The target was an Ldh family oxidoreductase, represented by a short, mostly helical chain that may be only one domain of the protein. Its site was a largely hydrophobic surface formed by helices and their connecting loops, with charged side chains around the edge.

Target sequence: MALESFKAQISLLLEEMVNQPEDQHEIQEQLREKLREMRAMGLPLPADLVELEKRLDDDFYAAGT

Starting design, a 94-residue minibinder: SEEKKRLMREALEELDRRMDSLKEFFRRVLEKRPLSDEQVRLYEQVFGLALILFAYELKERGLYAGIPPEFIEKVNKFFDDLEEIVKEARRARQ

Predicted complex (target, then binder):
């Protein structure tokens, strides 16, 4: 089942966070990509994730300038 | 130390609040429309990624050196709860 594989991936990321700080950027990019995919499908998004996305976009723009 | 224990307890309570908010939202979506397995998976993925980013926020605040086992237990239970919400919603529509 795809859910069990994803749960294992999340647990591994949580357990290894102390050793891989650069993974935070990859997680941010994966989240942005999934949110774009969900919007393309017309899926409603919770306000918490929309606000998180805005913060991620602001941080990316600021870091790039 | 007593202050570090208090700060971690508050962080875990905030995790609980965020997970409850996401589950409540998910229930409301499923009450209005059915979701395919692909759509459920997308919600689960974005919810999980958001929780991982919350864990990074706590680490950046210096609250822990390694992720607390309780955090991992809560995240695993959260995904189990999402599956039960889907099963209940699908059963109610049939």
């Amino acid at each position: 089942m795809a859910l069990e594989s994803f749960k294992a991936q999340i647990s591994l990321l949580l357990e290894e966070m102390v050793n891989q700080p650069e993974d935070q950027h990859e997680i941010q990019e994966q989240l942005r990509e999934k949110l774009r995919e969900m919007r393309a499908m017309g899926l409603p998004l919770p306000a918490d994730l929309v606000e998180l996305e805005k913060r991620l976009d602001d941080d990316f723009y600021a870091a790039g300038t | 130390s007593e202050e570090k224990k208090r700060l971690m307890r508050e962080a875990l309570e905030e995790l609980d609040r965020r997970m409850d908010s996401l589950k409540e939202f998910f229930r409301r979506v499923l009450e209005k429309r059915p979701l395919s397995d692909e759509q459920v998976r997308l919600y689960e993925q974005v919810f999980g990624l958001a929780l991982i980013l919350f864990a990074y926020e706590l680490k950046e605040r210096g609250l822990y050196a390694g992720i607390p086992p309780e955090f991992i237990e809560k995240v695993n239970k959260f995904f189990d709860d999402l599956e039960e919400i889907v099963k209940e919603a699908r059963r109610a529509r049939q």

Every structure and outcome here was computed, and none was measured.

At the start, the binder's second helix ran across the middle of the site, with V46 set among the target's L31, K34, L35, M38 and L49. Its first helix covered the target loop from P44 to P46, and its third followed the target helix from L3 to E15. Each design was made from the parent, meaning the best design up to that point, and compared with it.

The first replacement was S to R at position 21, in the first helix, where the serine had made a hydrogen bond to the target's D48. It seemed to enhance predicted affinity. The arginine formed a salt bridge with the same aspartate, and a full positive charge probably suited that carboxylate better than a neutral hydroxyl did. This design became the parent.

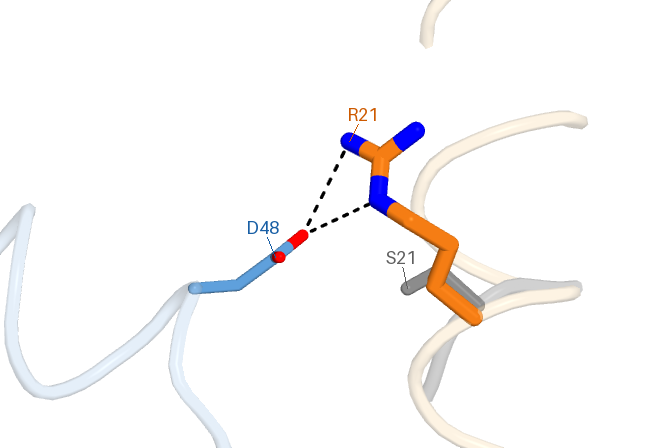
S to R at position 21, with the old side chain in gray, the new one in orange and the target's D48 in blue. Only one of the repeated predictions is pictured each time, with dashes for its possible hydrogen bonds; the discussion ignores those that don't recur across predictions.

The next design combined F to L at position 25, L to V at position 49 and A to L at position 65. Binder F25 had covered the target's P44, L45 and P46, binder L49 had rested against its I27, Q30 and L31, and A65 had grazed its V18. The variant's predicted affinity sank far below the parent's. It could not be placed reliably on the target, so there were no new contacts to read. Shrinking two hydrophobic interface residues may have left gaps, or the added leucine may have caused crowding, but the effects could not be separated. The parent stayed.

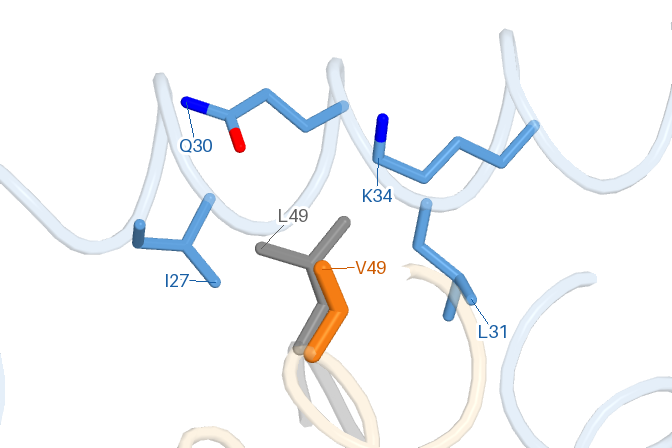
L to V at position 49, with the target's I27, Q30, L31 and K34.

In the third helix, P to A at position 68 replaced a residue that had no lasting contact with the target. Here the replacement raised predicted binding. The alanine only brushed the target's V18, but other binder residues shifted. Y64 settled against target L14 and hydrogen-bonded to its backbone, while I52 lost touch with that leucine, and K59 took over from Y56 in bonding to the backbone of target Q20. Proline restricts the backbone and lacks an amide hydrogen, so removing it may have let the helix sit more favorably. A68 was carried forward with R21.

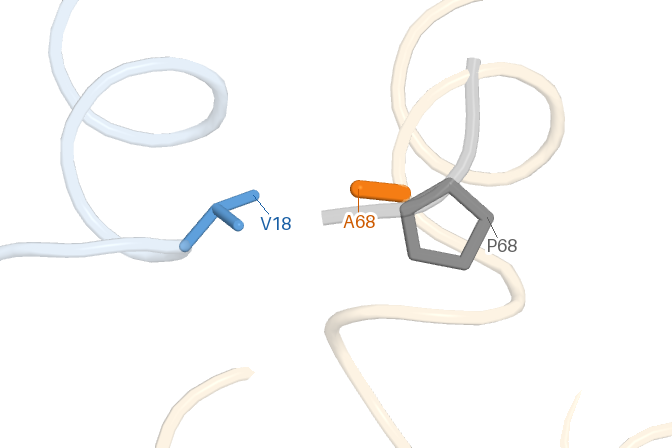
P to A at position 68, with the target's V18.

Q to E at position 45 changed a second-helix residue that lay against the target's F6 and K34. Computed affinity turned out essentially unchanged. The glutamate kept both neighbors and added a salt bridge to the lysine, whose benefit may have been offset by the cost of drawing the charges partly out of water. The parent was retained.

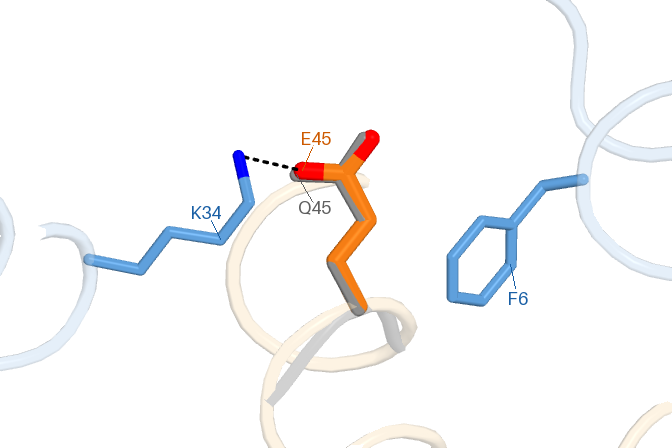
Q to E at position 45, with the target's F6 and K34.

V to F at position 46 enlarged the side chain enclosed by the target's L31, K34, L35, M38 and L49. Once it was in the sequence, affinity was predicted to be lower. The ring met the same residues, while binder F47 lost the target's P46 and binder L42 reached its K34. Valine probably filled this pocket already, so that extra bulk displaced the neighbors. V46 stayed.

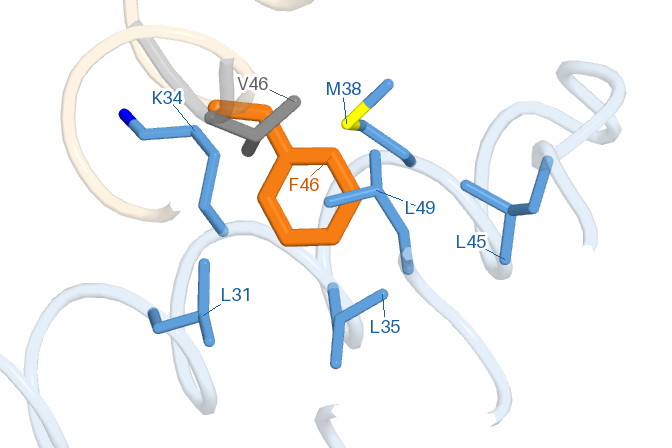
V to F at position 46, among the target's L31, K34, L35, M38, L45 and L49.

One turn earlier, L to F at position 42 replaced a leucine that touched the target's E37, M38 and M41. This seemed to leave modelled affinity intact. The phenylalanine had the same partners, and binder Y43 came to rest on the target's P44. There was apparently room for a ring here but little to gain from it, and it was not adopted.

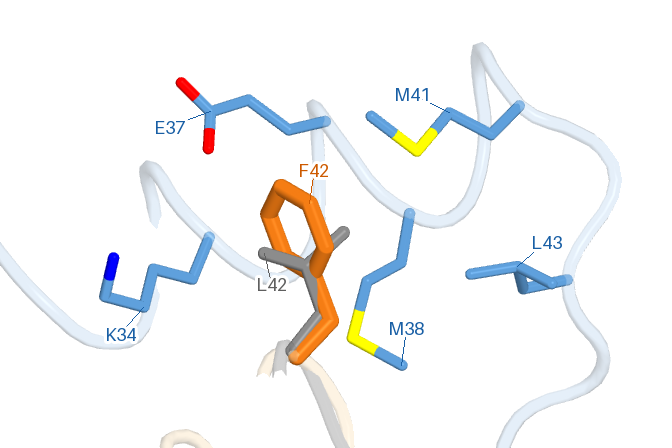
L to F at position 42, with the target's K34, E37, M38, M41 and L43.

E to F at position 44 exchanged a glutamate that leaned on the target's L3. The variant's predicted affinity stayed about level with the parent's. The ring also touched only that leucine. Although a nonpolar side chain is the more natural partner for leucine, the contact was perhaps too limited to matter, and the parent stood.

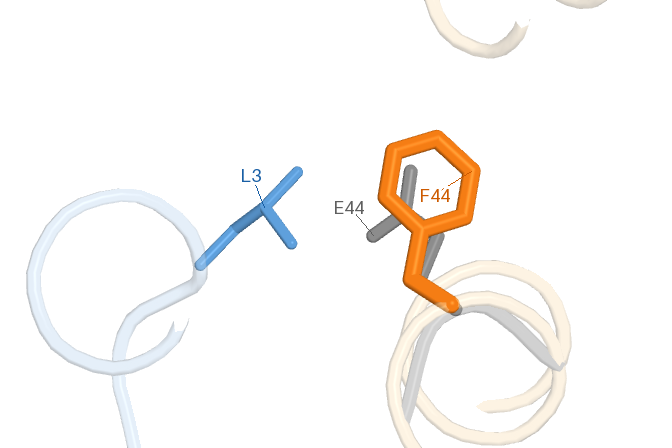
E to F at position 44, with the target's L3.

R to Y at position 33 fell in the loop after the binder's first helix, where the arginine had hydrogen-bonded to the backbone of target G42. Here the replacement kept predicted binding steady. The tyrosine lay against the target's P44 instead, and binder L49 picked up target K34. An aromatic contact with proline plausibly made up for the lost hydrogen bond. R33 remained.

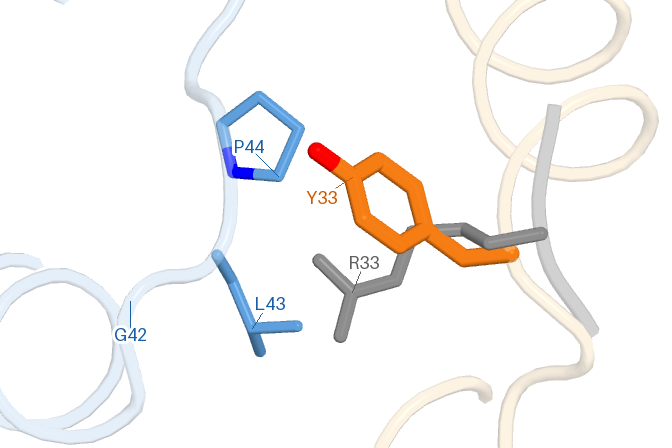
R to Y at position 33, with the target's G42, L43 and P44.

Another design joined I to A at position 52, E to R at position 60 and Y to F at position 64. I52 had touched the target's I10, L13 and I27, and E60 had hydrogen-bonded to its Q24. Y64 had covered the target's L14, M17 and V18 and bonded to the leucine's backbone. Computed affinity turned out about the same. A52 only skimmed the target's L13, L14 and M17, R60 still bonded to its Q24, and F64 kept the nonpolar contacts without the hydrogen bond. Binder L49 also gained target K34. Either the lost interactions were dispensable or the changes offset one another, and none was kept.

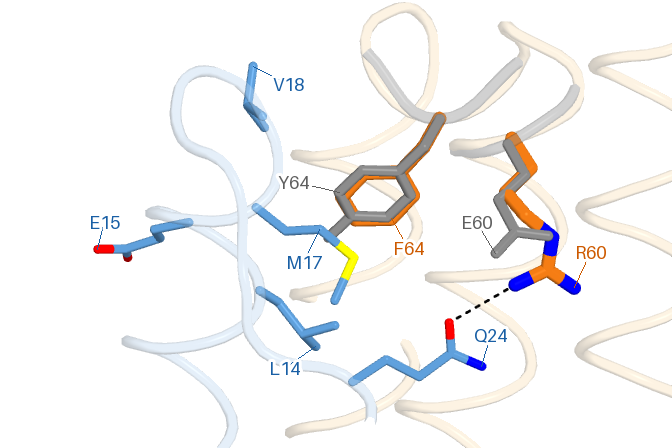
Y to F at position 64 and E to R at position 60, with the target's L14, E15, M17, V18 and Q24.

Q to E at position 39, Q to E at position 45 and Y to L at position 56 came together. Q39 had touched the target's L43, Q45 its F6 and K34, and Y56 its M17, E22 and Q24. With these in the sequence, affinity was expected to be unchanged. All three positions held their partners, and E45 again bridged to target K34, but binder L49 lost target I27 and binder A55 lost target M17. Small gains and losses may have cancelled. The parent was left as it was.

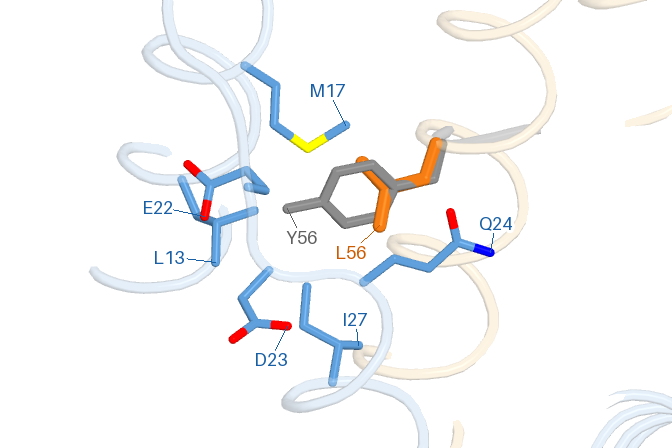
Y to L at position 56, with the target's L13, M17, E22, D23, Q24 and I27.

L to R at position 53 replaced a second-helix leucine seated against the target's I27 and Q28. It seemed to diminish predicted affinity sharply. The arginine left both residues for the target's L52, and binder V46 lost target L31. A long, charged side chain probably could not occupy the leucine's sheltered place, and the disturbance appeared to reach the central pocket. The replacement was dropped.

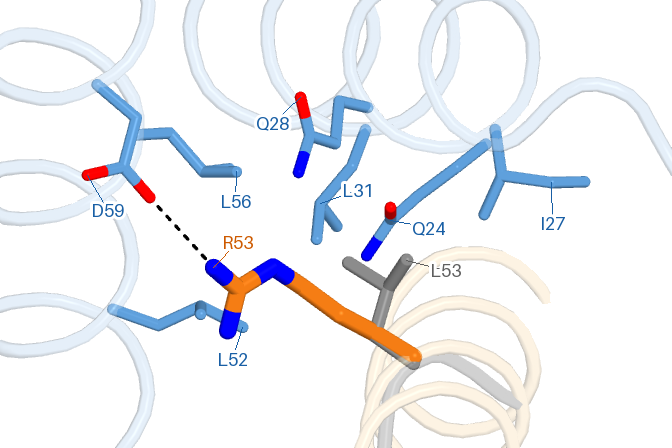
L to R at position 53, with the target's Q24, I27, Q28, L31, L52, L56 and D59.

F to M at position 71 removed a third-helix ring that rested on the target's L14. The variant's modelled affinity stayed level with the parent's. Methionine made no persistent contact, while binder F79 reached target L3 and binder D80 came near the similarly charged target E4. Other binder residues also covered the target's L14, which may explain the tolerance. F71 was retained.

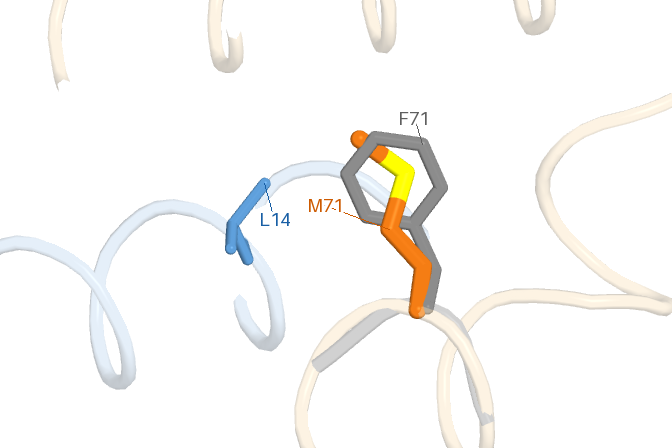
F to M at position 71, with the target's L14.

Q to M at position 45 returned to the glutamine beside the target's F6 and K34. Here the replacement held computed binding steady. Methionine touched the same pair, suggesting that the glutamine's amide contributed little. The parent did not change.

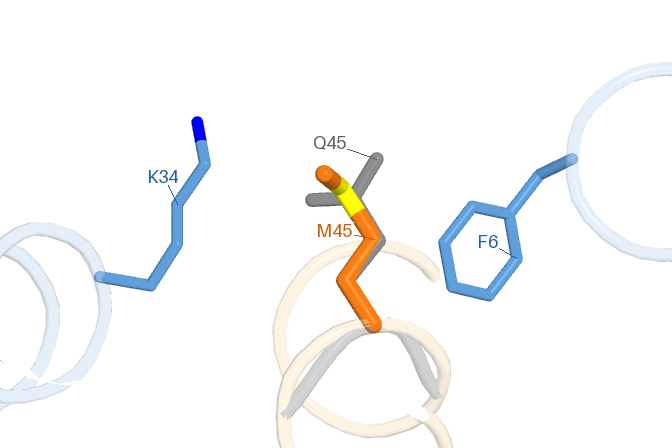
Q to M at position 45, with the target's F6 and K34.

E to D at position 60 shortened the side chain that hydrogen-bonded to the target's Q24. Predicted affinity turned out much the same. The aspartate scarcely reached the glutamine and the bond was lost, so it was probably worth little, as is common where water can substitute. E60 stayed.

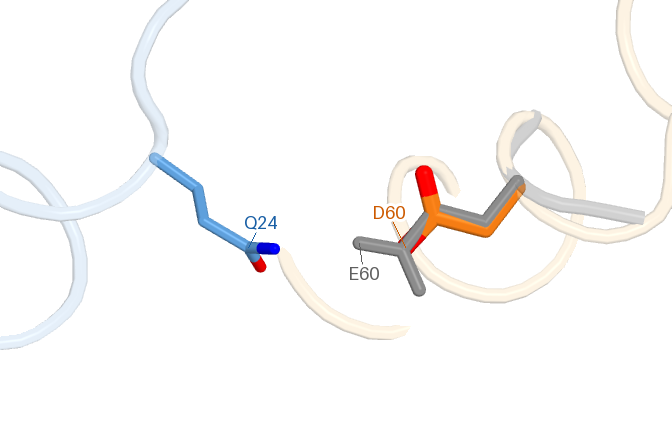
E to D at position 60, with the target's Q24.

Q to L at position 45 put a branched, nonpolar residue where glutamine had met the target's F6 and K34. Once leucine was in place, affinity was predicted to be unchanged. It kept both contacts, as glutamate and methionine had, so the carbon portion of any of these side chains seemed sufficient. It was not carried forward.

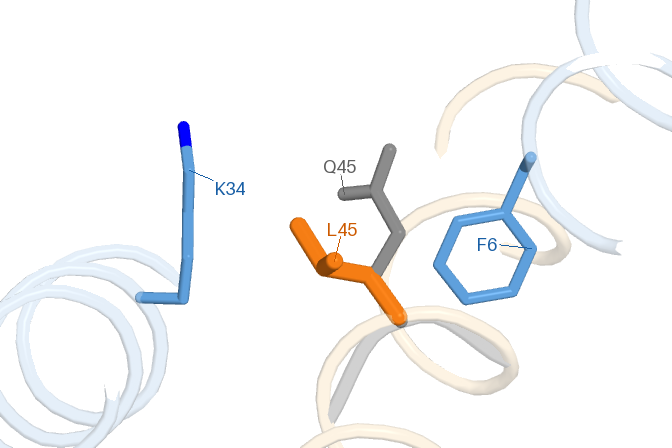
Q to L at position 45, with the target's F6 and K34.

The following design carried L to M at position 53, E to W at position 57 and E to V at position 83. L53 had sat against the target's I27 and Q28, E57 had formed a salt bridge with its R55, and E83 had touched its L3. Together they seemed to leave predicted affinity intact. M53 kept the leucine's partners and added target L52, W57 found no stable partner, and V83 only grazed target L3. Binder F79 reached that leucine, and D80 approached the like charge of target E4. Methionine, being flexible and nonpolar, probably stood in for leucine as arginine had not. The parent was kept.

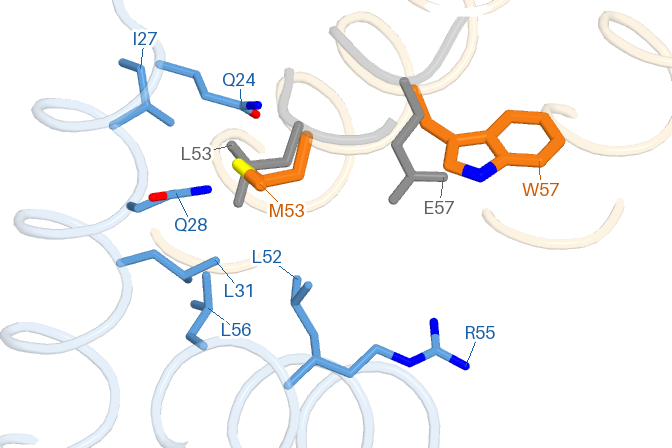
L to M at position 53 and E to W at position 57, with the target's Q24, I27, Q28, L31, L52, R55 and L56.

R to F at position 21 was combined with L to T at position 53 and D to Q at position 80. R21 and D80 had made salt bridges to the target's D48 and K7 respectively, and L53 had touched its I27 and Q28. This variant's computed affinity fell below the parent's. F21 lay against the target's P46 and D48, T53 traded its former partners for target L52, and Q80 made no lasting contact. Binder F47 also lost target P46. Either missing salt bridge or the smaller, polar threonine could have been responsible, and the design was set aside.

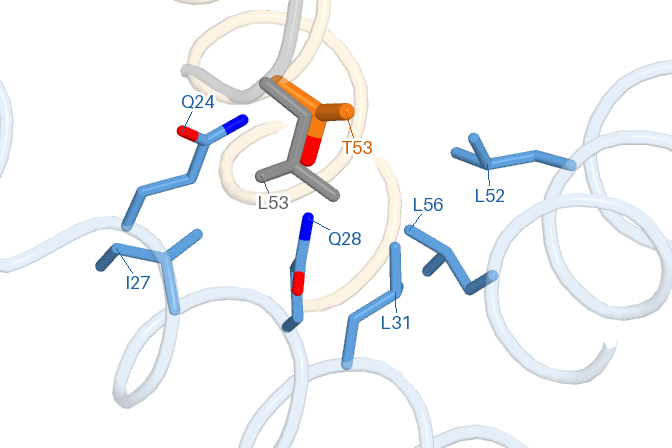
L to T at position 53, with the target's Q24, I27, Q28, L31, L52 and L56.

E to F at position 44 and Q to E at position 45 were combined with G to A at position 48. E44 had touched the target's L3 and Q45 its F6 and K34, while G48 had no regular partner. Here the replacements raised predicted binding. F44 spread across the target's M1, L3 and F6, and E45 left that phenylalanine but bridged to target K34. A48 met target I10, which binder I52 gave up. Binder L42 gained target K34, and D80 drew near the like charge of target E4. The first two replacements had each been neutral alone, so alanine may have helped by filling a gap and steadying the helix. It was never tried alone, however, and the three may have depended on one another. All were carried forward.

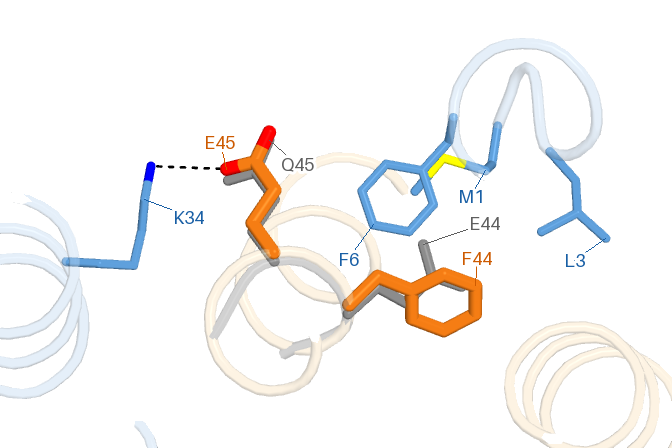
Q to E at position 45 and E to F at position 44, with the target's M1, L3, F6 and K34.

That design was the best overall. It differed from the start by R21, F44, E45, A48 and A68, was predicted to bind far better, and had a confidently modelled interface.

Final design: SEEKKRLMREALEELDRRMDRLKEFFRRVLEKRPLSDEQVRLYFEVFALALILFAYELKERGLYAGIAPEFIEKVNKFFDDLEEIVKEARRARQ

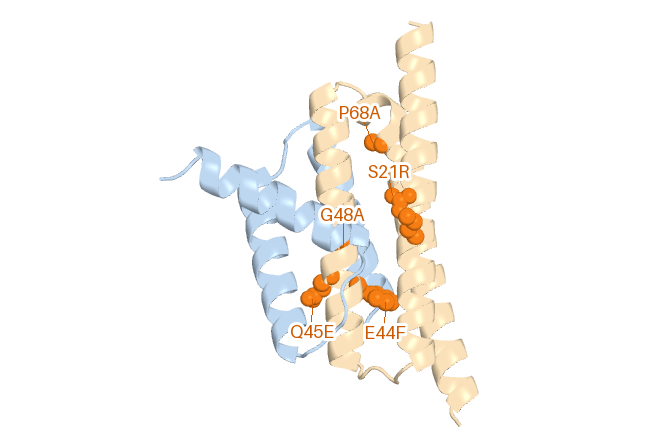
The whole final complex, with the target in pale blue, the binder in pale orange and the side chains that differ from the start as orange spheres.

The predictions favored a binder whose second helix carried a closely fitted nonpolar face. This meant a compact valine at position 46 for the pocket around the target's L35 and M38, and leucine, or perhaps methionine, at 53 against its I27 and Q28. Binder F25 and L49 seemed worth preserving, although they were changed only together and alongside position 65. At the edges, the models preferred arginine at 21 opposite the target's D48, alanine over proline at 68, and the combination of an aromatic ring at 44, glutamate at 45 and alanine at 48, facing the target's F6, K34 and I10. Positions 33, 42, 45, 60 and 71 accepted the single replacements tried without predicted gain. The predictions argued against a bulky ring at 46 and especially arginine at 53. Less specifically, they disfavored designs that shrank the side chains at 25 and 49, or that gave up the salt bridges at 21 and 80 along with the leucine at 53.